Scientist: The target is the RNA polymerase sigma factor 70 region 4 type 2 domain-containing protein from Betaproteobacteria.

Target sequence: MHQKQFLAALEACLAALPANTARAFLLREHLGMETGEICKDLGITPTHCWVLLYRARMALRLCLETNWFRK

Starting minibinder: DPRARIQIELLLEAAENIVEAGVDEEELEEFVEFVKEELKDIAERSPEAKRLIKKYIKKAEEELEEAKGDARKRVKEFIKVLKDILEELEQ

Backbone model:
């Protein structure tokens, strides 16, 4: 029920990320895709995929702390 | 520094995930080098980096006691990665 409000905050934070970073995060965390499939979809290596996921998680954690939890 | 702690934990969890994914040696080495570079920067600002790595090593060693088959191999590899990273930070 309250997922809609959280998803709106997450969407706003994702909009600030580079396109491939946001896409990798959404494919992995929201859609549950395996990293091998994400690599094929984005044309990247496994290492690069995990770097993007790390960067996305770090950036979103900071953004959500500022824009969701602080308010 | 709470930002540093979060960053360290995310980097170490990513290292664990890539080990568990079973990527080839070249991909693993490339990722470990990325982690080392990130953690060197953090360690200059936060002594917590080394303590957290040691904590992860201890937890992984406890998991190793119960691990079998492929899980045991991956835990051993993760421990090796963590010790390599810690050694880099201690030089």
């Amino acid at each position: 029920m309250h997922q809609k409000q959280f998803l709106a905050a997450l969407e706003a934070c994702l909009a600030a990320l580079p396109a491939n970073t946001a896409r990798a995060f959404l494919l992995r965390e929201h859609l549950g895709m395996e990293t091998g499939e994400i690599c094929k979809d984005l044309g990247i290596t496994p290492t690069h995929c995990w770097v993007l996921l790390y960067r996305a998680r770090m950036a979103l954690r900071l953004c959500l702390e500022t824009n969701w939890f602080r308010k | 520094d709470p930002r540093a702690r979060i960053q360290i934990e995310l980097l170490l969890e990513a290292a664990e995930n890539i080990v568990e994914a079973g990527v080839d040696e070249e991909e693993l080495e490339e990722f470990v080098e990325f982690v080392k570079e990130e953690l060197k920067d953090i360690a200059e600002r936060s002594p917590e980096a080394k303590r957290l790595i040691k904590k992860y090593i201890k937890k992984a060693e406890e998991e190793l006691e119960e691990a079998k088959g492929d899980a045991r191999k991956r835990v051993k590899e993760f421990i090796k990665v963590l010790k390599d990273i810690l050694e880099e930070l201690e030089q």

Every structure and binding outcome here is a prediction from modelled complexes, not a measurement.

In the first step, would I6T, V23T and F31L hurt the binder's grip on the target?

Colleague: Yes, they are predicted to weaken it greatly. In the starting binder, I6 on helix 1 rests against target M58 and R61, loop residue V23 grazes target P46, and F31 on helix 2 covers target T47, W50 and V51. The variant has no reliable placement. Trimming hydrophobic side chains at both ends of the interface may be the cause.

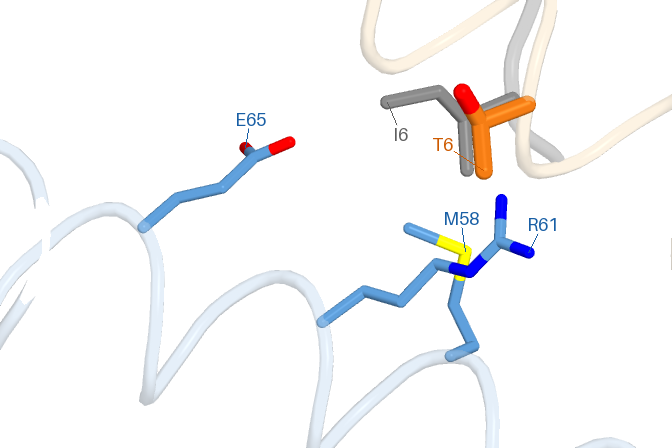
Binder swap I6T, with the old side chain gray, the new one orange, and target M58, R61 and E65 blue. Throughout, dashed lines are the polar contacts of just the one model drawn; some don't hold up in repeat predictions, and the text doesn't count them.

Scientist: Is P2H with E27D an upgrade?

Colleague: Yes, a predicted upgrade, and it becomes the baseline. Binder P2 has no lasting contact, whereas histidine there hydrogen-bonds to target E65. On helix 2, the shorter D27 keeps the contact with target P46 and a backbone hydrogen bond to T47, but gives up the other bonds to T47. The histidine's bond may explain the gain, though neither swap appears alone.

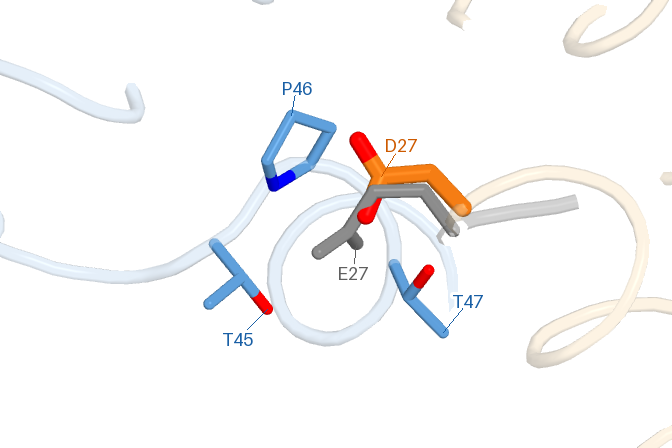
Binder swap E27D beside target T45, P46 and T47.

Scientist: Is N17D with E38K neutral as far as binding goes?

Colleague: No, it's predicted to be very detrimental. Binder residue 17 stays against target W50 and gains a salt bridge to R57, but residue 38 loses its light touch on target Y54. Binder Q7 also loses its hydrogen bond to Y54, and L10 its contact with R57. Those losses may outweigh the new bridge.

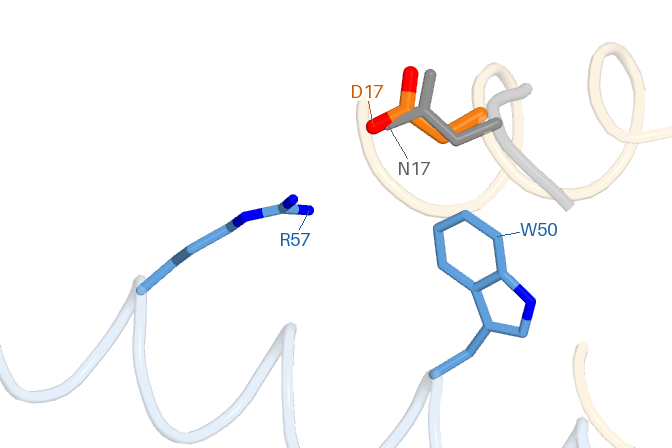
Binder swap N17D beside target W50 and R57.

Scientist: Would L11T and D27Y help or hurt the interaction?

Colleague: Hurt, and badly, the predictions say. In the baseline, L11 lies against target Y54 and D27 meets target P46 and T47. The variant finds no dependable binding position. Threonine may offer Y54 too little hydrophobic surface, or the new tyrosine may fit poorly.

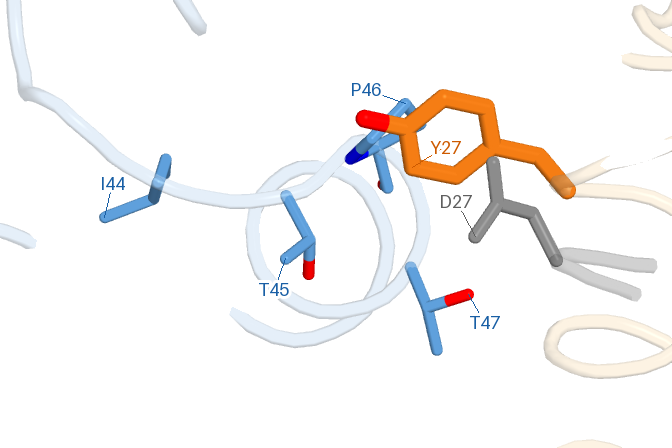
Binder swap D27Y, laid onto the earlier design's pose, near target I44, T45, P46 and T47.

Scientist: Would F34Y and E38V loosen the binder's hold?

Colleague: Yes, weaker binding is expected. Either ring at binder position 34 contacts target V51 and Y54, while V38 loses the glutamate's faint contact with Y54. Binder R3 picks up target M58. These small shifts don't clearly explain the decline.

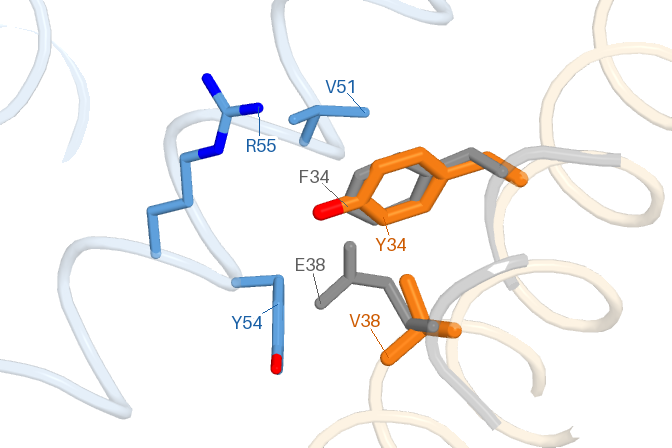
Binder swaps F34Y and E38V near target V51, Y54 and R55.

Scientist: Do A14T, N17Q and I18A make an upgrade?

Colleague: Yes, a computed upgrade, and all three join the baseline. On helix 1, A14 only brushes target Y54, but T14 nestles against target W50 and Y54 and hydrogen-bonds to R57. Binder Q17 adds another bond to R57, and both it and A18 keep contact with W50. Binder V23 now reaches W50 too, while F31 leaves target T47. Threonine plausibly suits this spot by offering a methyl to the rings and a hydroxyl to the arginine.

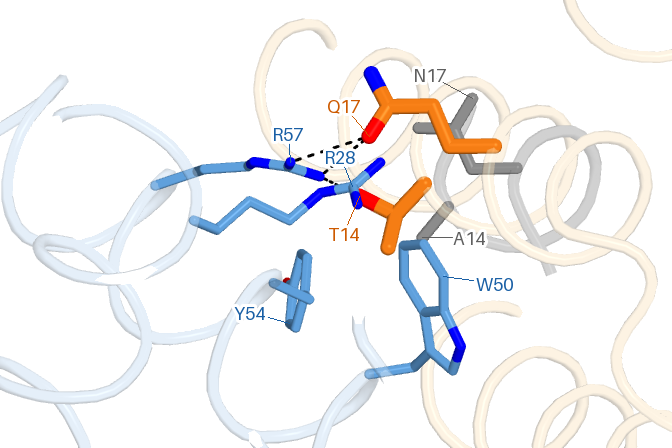
Binder swaps N17Q and A14T with target R28, W50, Y54 and R57.

Scientist: Is L11Y with A18L a neutral change?

Colleague: No, it's modelled as highly detrimental. Binder L11 and A18 sit against target Y54 and W50 respectively, and with both enlarged, no convincing complex emerges. There may be too little room beside those rings.

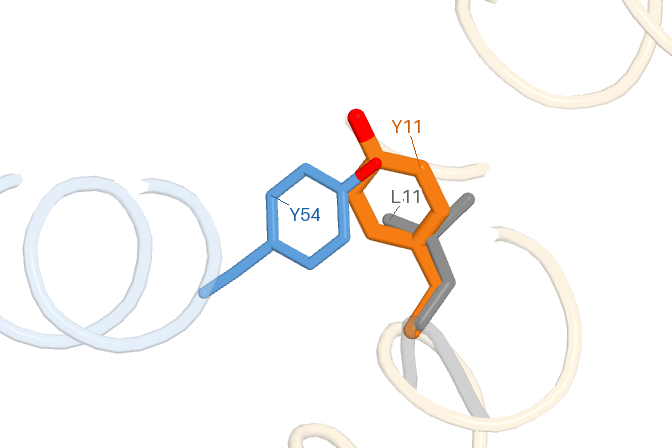
Binder swap L11Y, laid onto the earlier design's pose, beside target Y54.

Scientist: Would Q17D and V23I help or hurt?

Colleague: Help, by prediction, so both are carried forward. Binder residue 17 still touches target W50, and trades its hydrogen bond for salt bridges to target R28 and R57. That pairing seems to outweigh the nearby negative charge of target E29, a fainter W50 contact from binder I23, and the loss of binder Q7's bond to target Y54. Aspartate here was also part of an earlier setback, but alongside E38K and with only the R57 bridge, so context appears to matter.

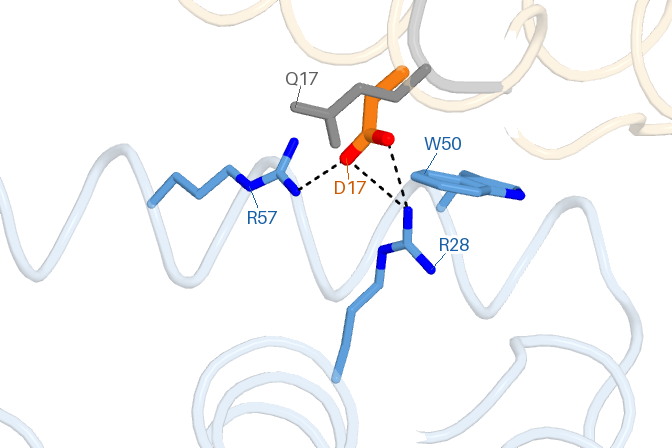
Binder swap Q17D with target R28, W50 and R57.

Scientist: Would I6L and E87K hurt the grip?

Colleague: No, predicted binding holds about steady, and the baseline stays. Leucine at binder position 6 keeps target M58 and R61 and adds L62, suggesting that a similar hydrophobic side chain serves equally well. Binder position 87, on helix 4, has no stable target contact either way.

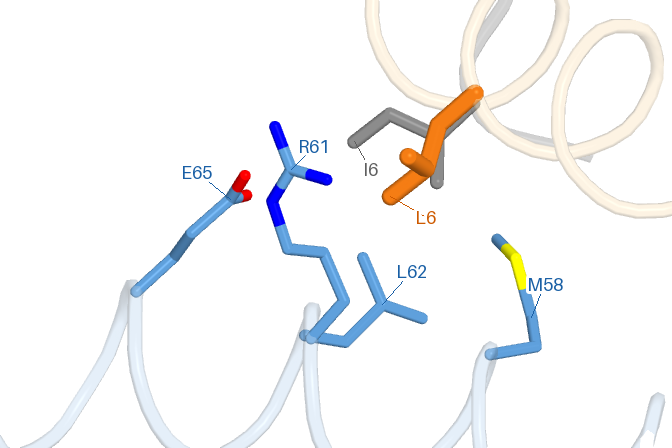
Binder swap I6L with target M58, R61, L62 and E65.

Scientist: Is the combination of Q7L, E30G and F34N an upgrade?

Colleague: No, a large predicted downgrade. Binder residue 7 still meets target M58, but G30 loses the glutamate's hydrogen bond to target T47, and N34 keeps target V51 while losing Y54. Binder L10 also comes off Y54, and I6 off M58. New contacts elsewhere, including a bond from binder D27 to T47, apparently cannot compensate.

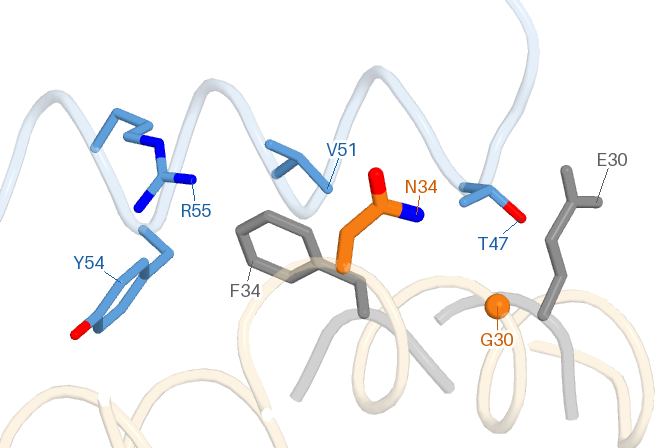
Binder swaps F34N and E30G near target T47, V51, Y54 and R55.

Scientist: Are A15L and K58R neutral for binding?

Colleague: Yes, about neutral in the models, and neither is kept. Binder positions 15, on helix 1, and 58, on helix 3, make no persistent target contact before or after, which probably explains why so little changes.

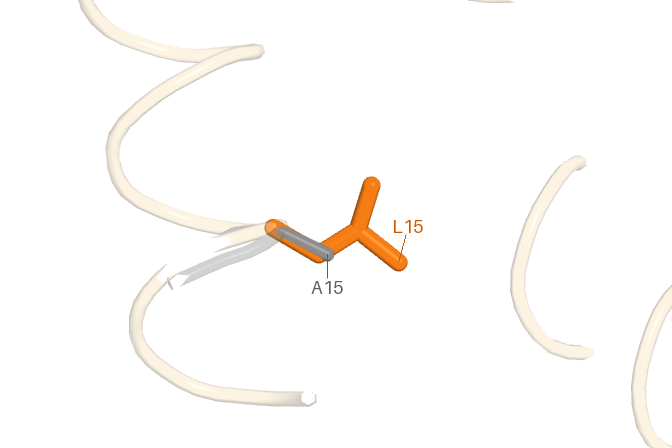
Binder swap A15L, with no target residue close enough to draw.

Scientist: Would T14I and F31D help or hurt the interaction?

Colleague: They're predicted to hurt severely. Binder T14 touches target W50 and Y54 and bonds to R57, while F31 covers target W50 and V51. The variant can't be placed with confidence. Isoleucine lacks the hydroxyl for that bond, and aspartate would put a charge against a hydrophobic patch, so either could be responsible.

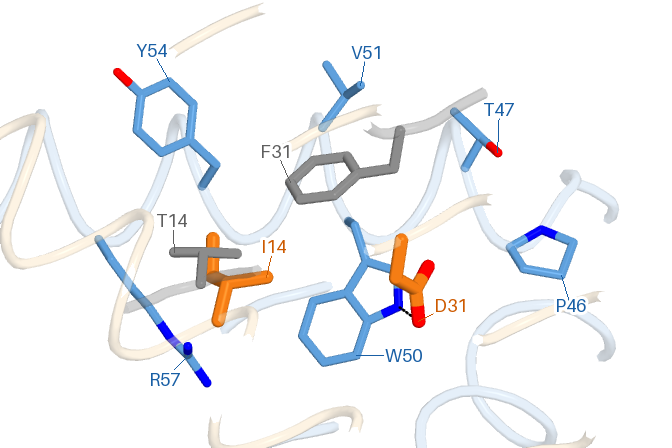
Binder swaps T14I and F31D with target W50, V51, Y54 and R57.

Scientist: Would H2E, R3E and A18I weaken the binder's hold?

Colleague: Yes, computed binding falls sharply. Binder H2's hydrogen bond to target E65 gives way to two negative charges close together, a likely repulsion. Binder residue 3 shifts from target M58 to L62. Binder I18 still touches target W50, but its neighbours T14 and A21 no longer do, which hints at crowding.

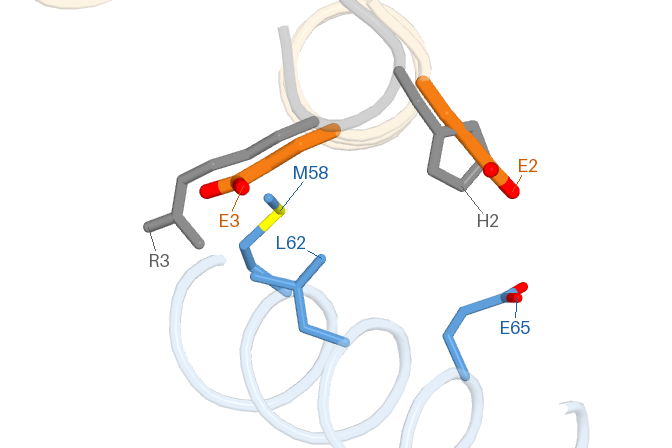
Binder swaps R3E and H2E near target M58, L62 and E65.

Scientist: Do Q7F, E30D and E38Q amount to an upgrade?

Colleague: No, a steep downgrade is predicted. Binder F7 adds target L62 to its M58 contact, but binder I6 loses M58. The shorter D30 touches target T47 without the hydrogen bond, and Q38 no longer grazes target Y54. The new ring may simply displace useful packing, though its share of the loss is unknown.

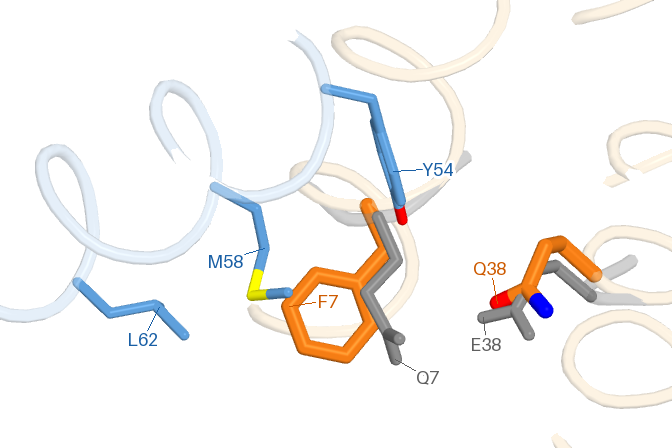
Binder swaps Q7F and E38Q near target Y54, M58 and L62.

Scientist: Is making D17E, A18V and E30Q together a neutral change?

Colleague: No, it's expected to be detrimental. Binder E17 keeps the salt bridges to target R28 and R57, and Q30 keeps the bond to target T47. Binder V18 contacts target W50 as alanine does, but T14 and A21 again lose that ring. A branched side chain at 18 may be holding it away.

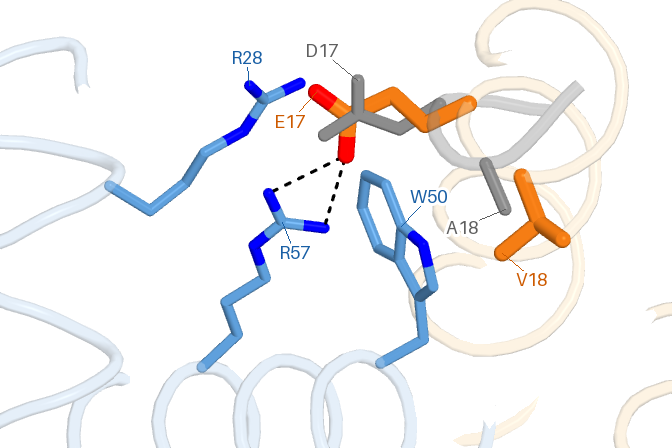
Binder swaps D17E and A18V with target R28, W50 and R57.

Scientist: Would A18G, E30D and E38Y help or hurt?

Colleague: Hurt, by a wide predicted margin. In the baseline, A18 touches target W50, E30 bonds to target T47 and E38 skims target Y54. The variant has no trustworthy arrangement to inspect. Glycine might remove packing and loosen helix 1, aspartate might fall short of the bond, or tyrosine might be too bulky.

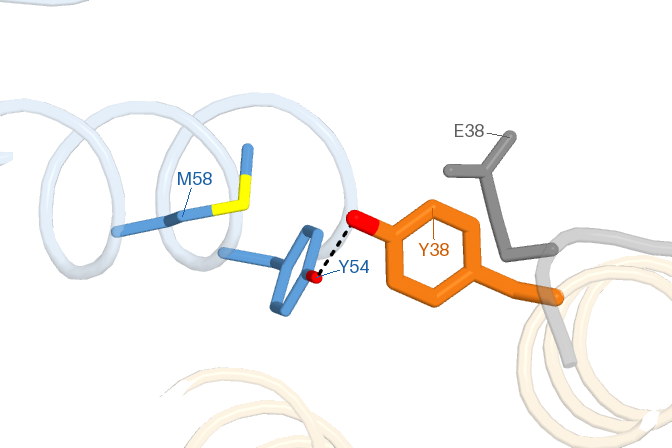
Binder swap E38Y near target Y54 and M58.

Scientist: Would D27R and F34T hurt the binder's grip?

Colleague: Yes, the modelled grip is far weaker. Binder R27 loses target P46 and the backbone bond to T47, which it now hardly reaches. Binder T34 keeps target V51 but loses Y54. Binder F31 and V35 pick up Y54, while L10 leaves it and gains target R61. As with asparagine at 34, a small polar side chain seems a poor substitute for the ring.

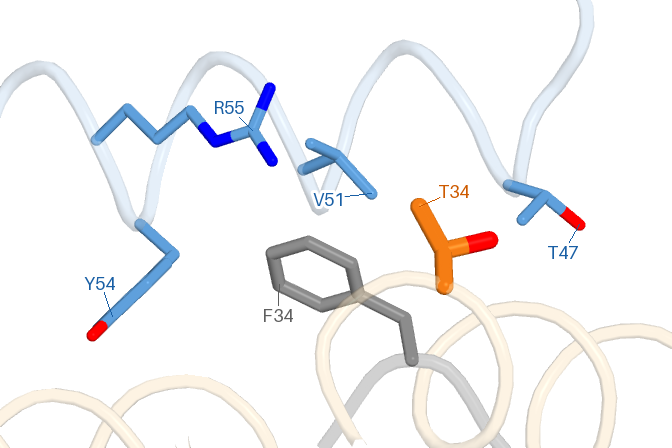
Binder swap F34T near target T47, V51, Y54 and R55.

Scientist: Is H2Y with L10Q and T14M an upgrade?

Colleague: No, a major downgrade in the predictions. Binder Y2 keeps the bond to target E65, and Q10 still meets target Y54, R57 and M58. Binder M14 spreads over target W50, L53, Y54 and R57, but loses the hydrogen bond to R57. Binder E9 even gains a salt bridge to target R61. The lost bond and a polar amide in leucine's place may cost more than the extra contacts return.

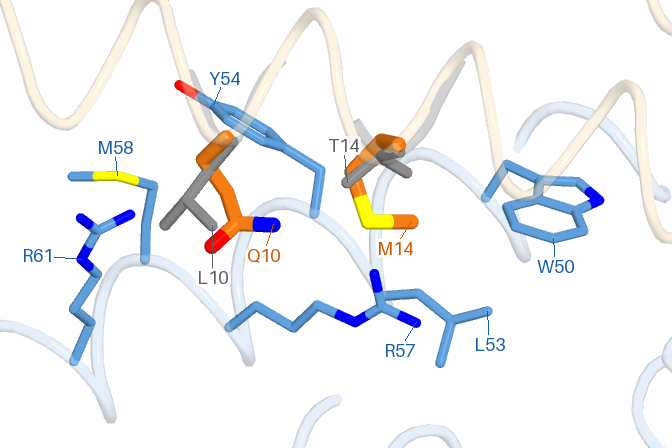
Binder swaps T14M and L10Q with target W50, L53, Y54, R57, M58 and R61.

Scientist: Are the binder swaps A18I, K55R and E61R neutral?

Colleague: No, they're predicted to be strongly detrimental. Binder positions 55 and 61, on helix 3, have no sustained target contact in either form. Binder I18 touches target W50 like the alanine, and F31 regains target T47. Bulk at 18 is again a suspect, but these contacts don't explain the loss.

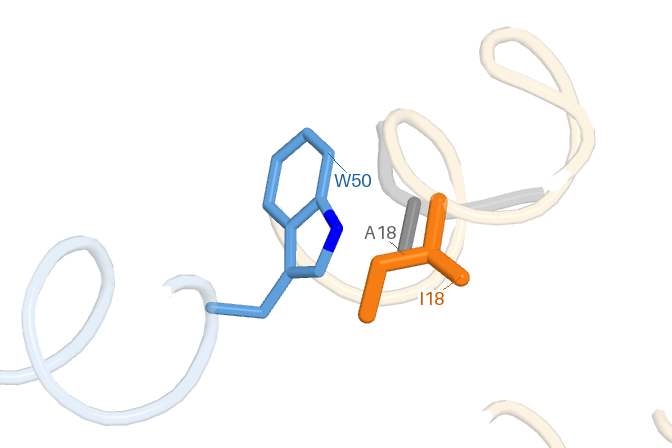
Binder swap A18I beside target W50.

Scientist: Which design comes out best overall?

Colleague: The one carrying P2H, A14T, N17D, I18A, V23I and E27D relative to the start. It is predicted to bind far better than the starting design, with a confidently modelled interface.

Its sequence is: DHRARIQIELLLETAEDAVEAGIDEEDLEEFVEFVKEELKDIAERSPEAKRLIKKYIKKAEEELEEAKGDARKRVKEFIKVLKDILEELEQ

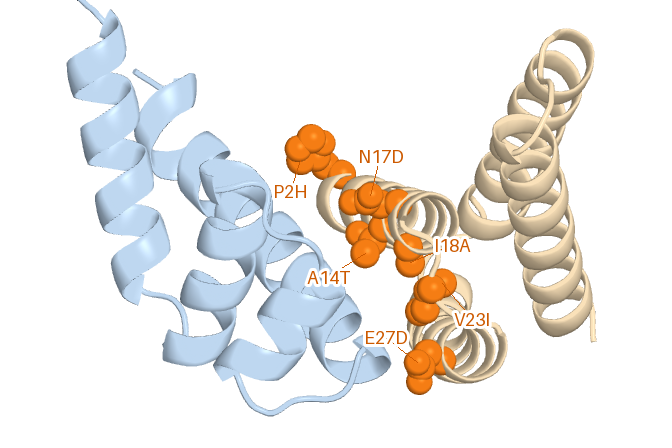
The final complex, with the target pale blue, the binder pale orange, and side chains that differ from the start as orange spheres.

Scientist: So what does this target want from a binder?

Colleague: The predictions favor hydrophobic cover for target W50, V51, Y54 and M58. Binder helix 1 supplies isoleucine or leucine at 6 and leucines at 10 and 11, and helix 2 supplies phenylalanines at 31 and 34. Alanines at binder positions 18 and 21 sit close against target W50.

Around that core, they favor matched polar partners: binder H2 for target E65, T14 for target R57, D17 for target R28 and R57, and D27 and E30 for target T47.

They disfavor designs that shrink the core side chains or make them polar, put a negative charge beside target E65, or replace binder A18, E30 or E38, although the contacts say little about why E38 would matter. Since the swaps all come in groups, each preference at a single position remains an inference.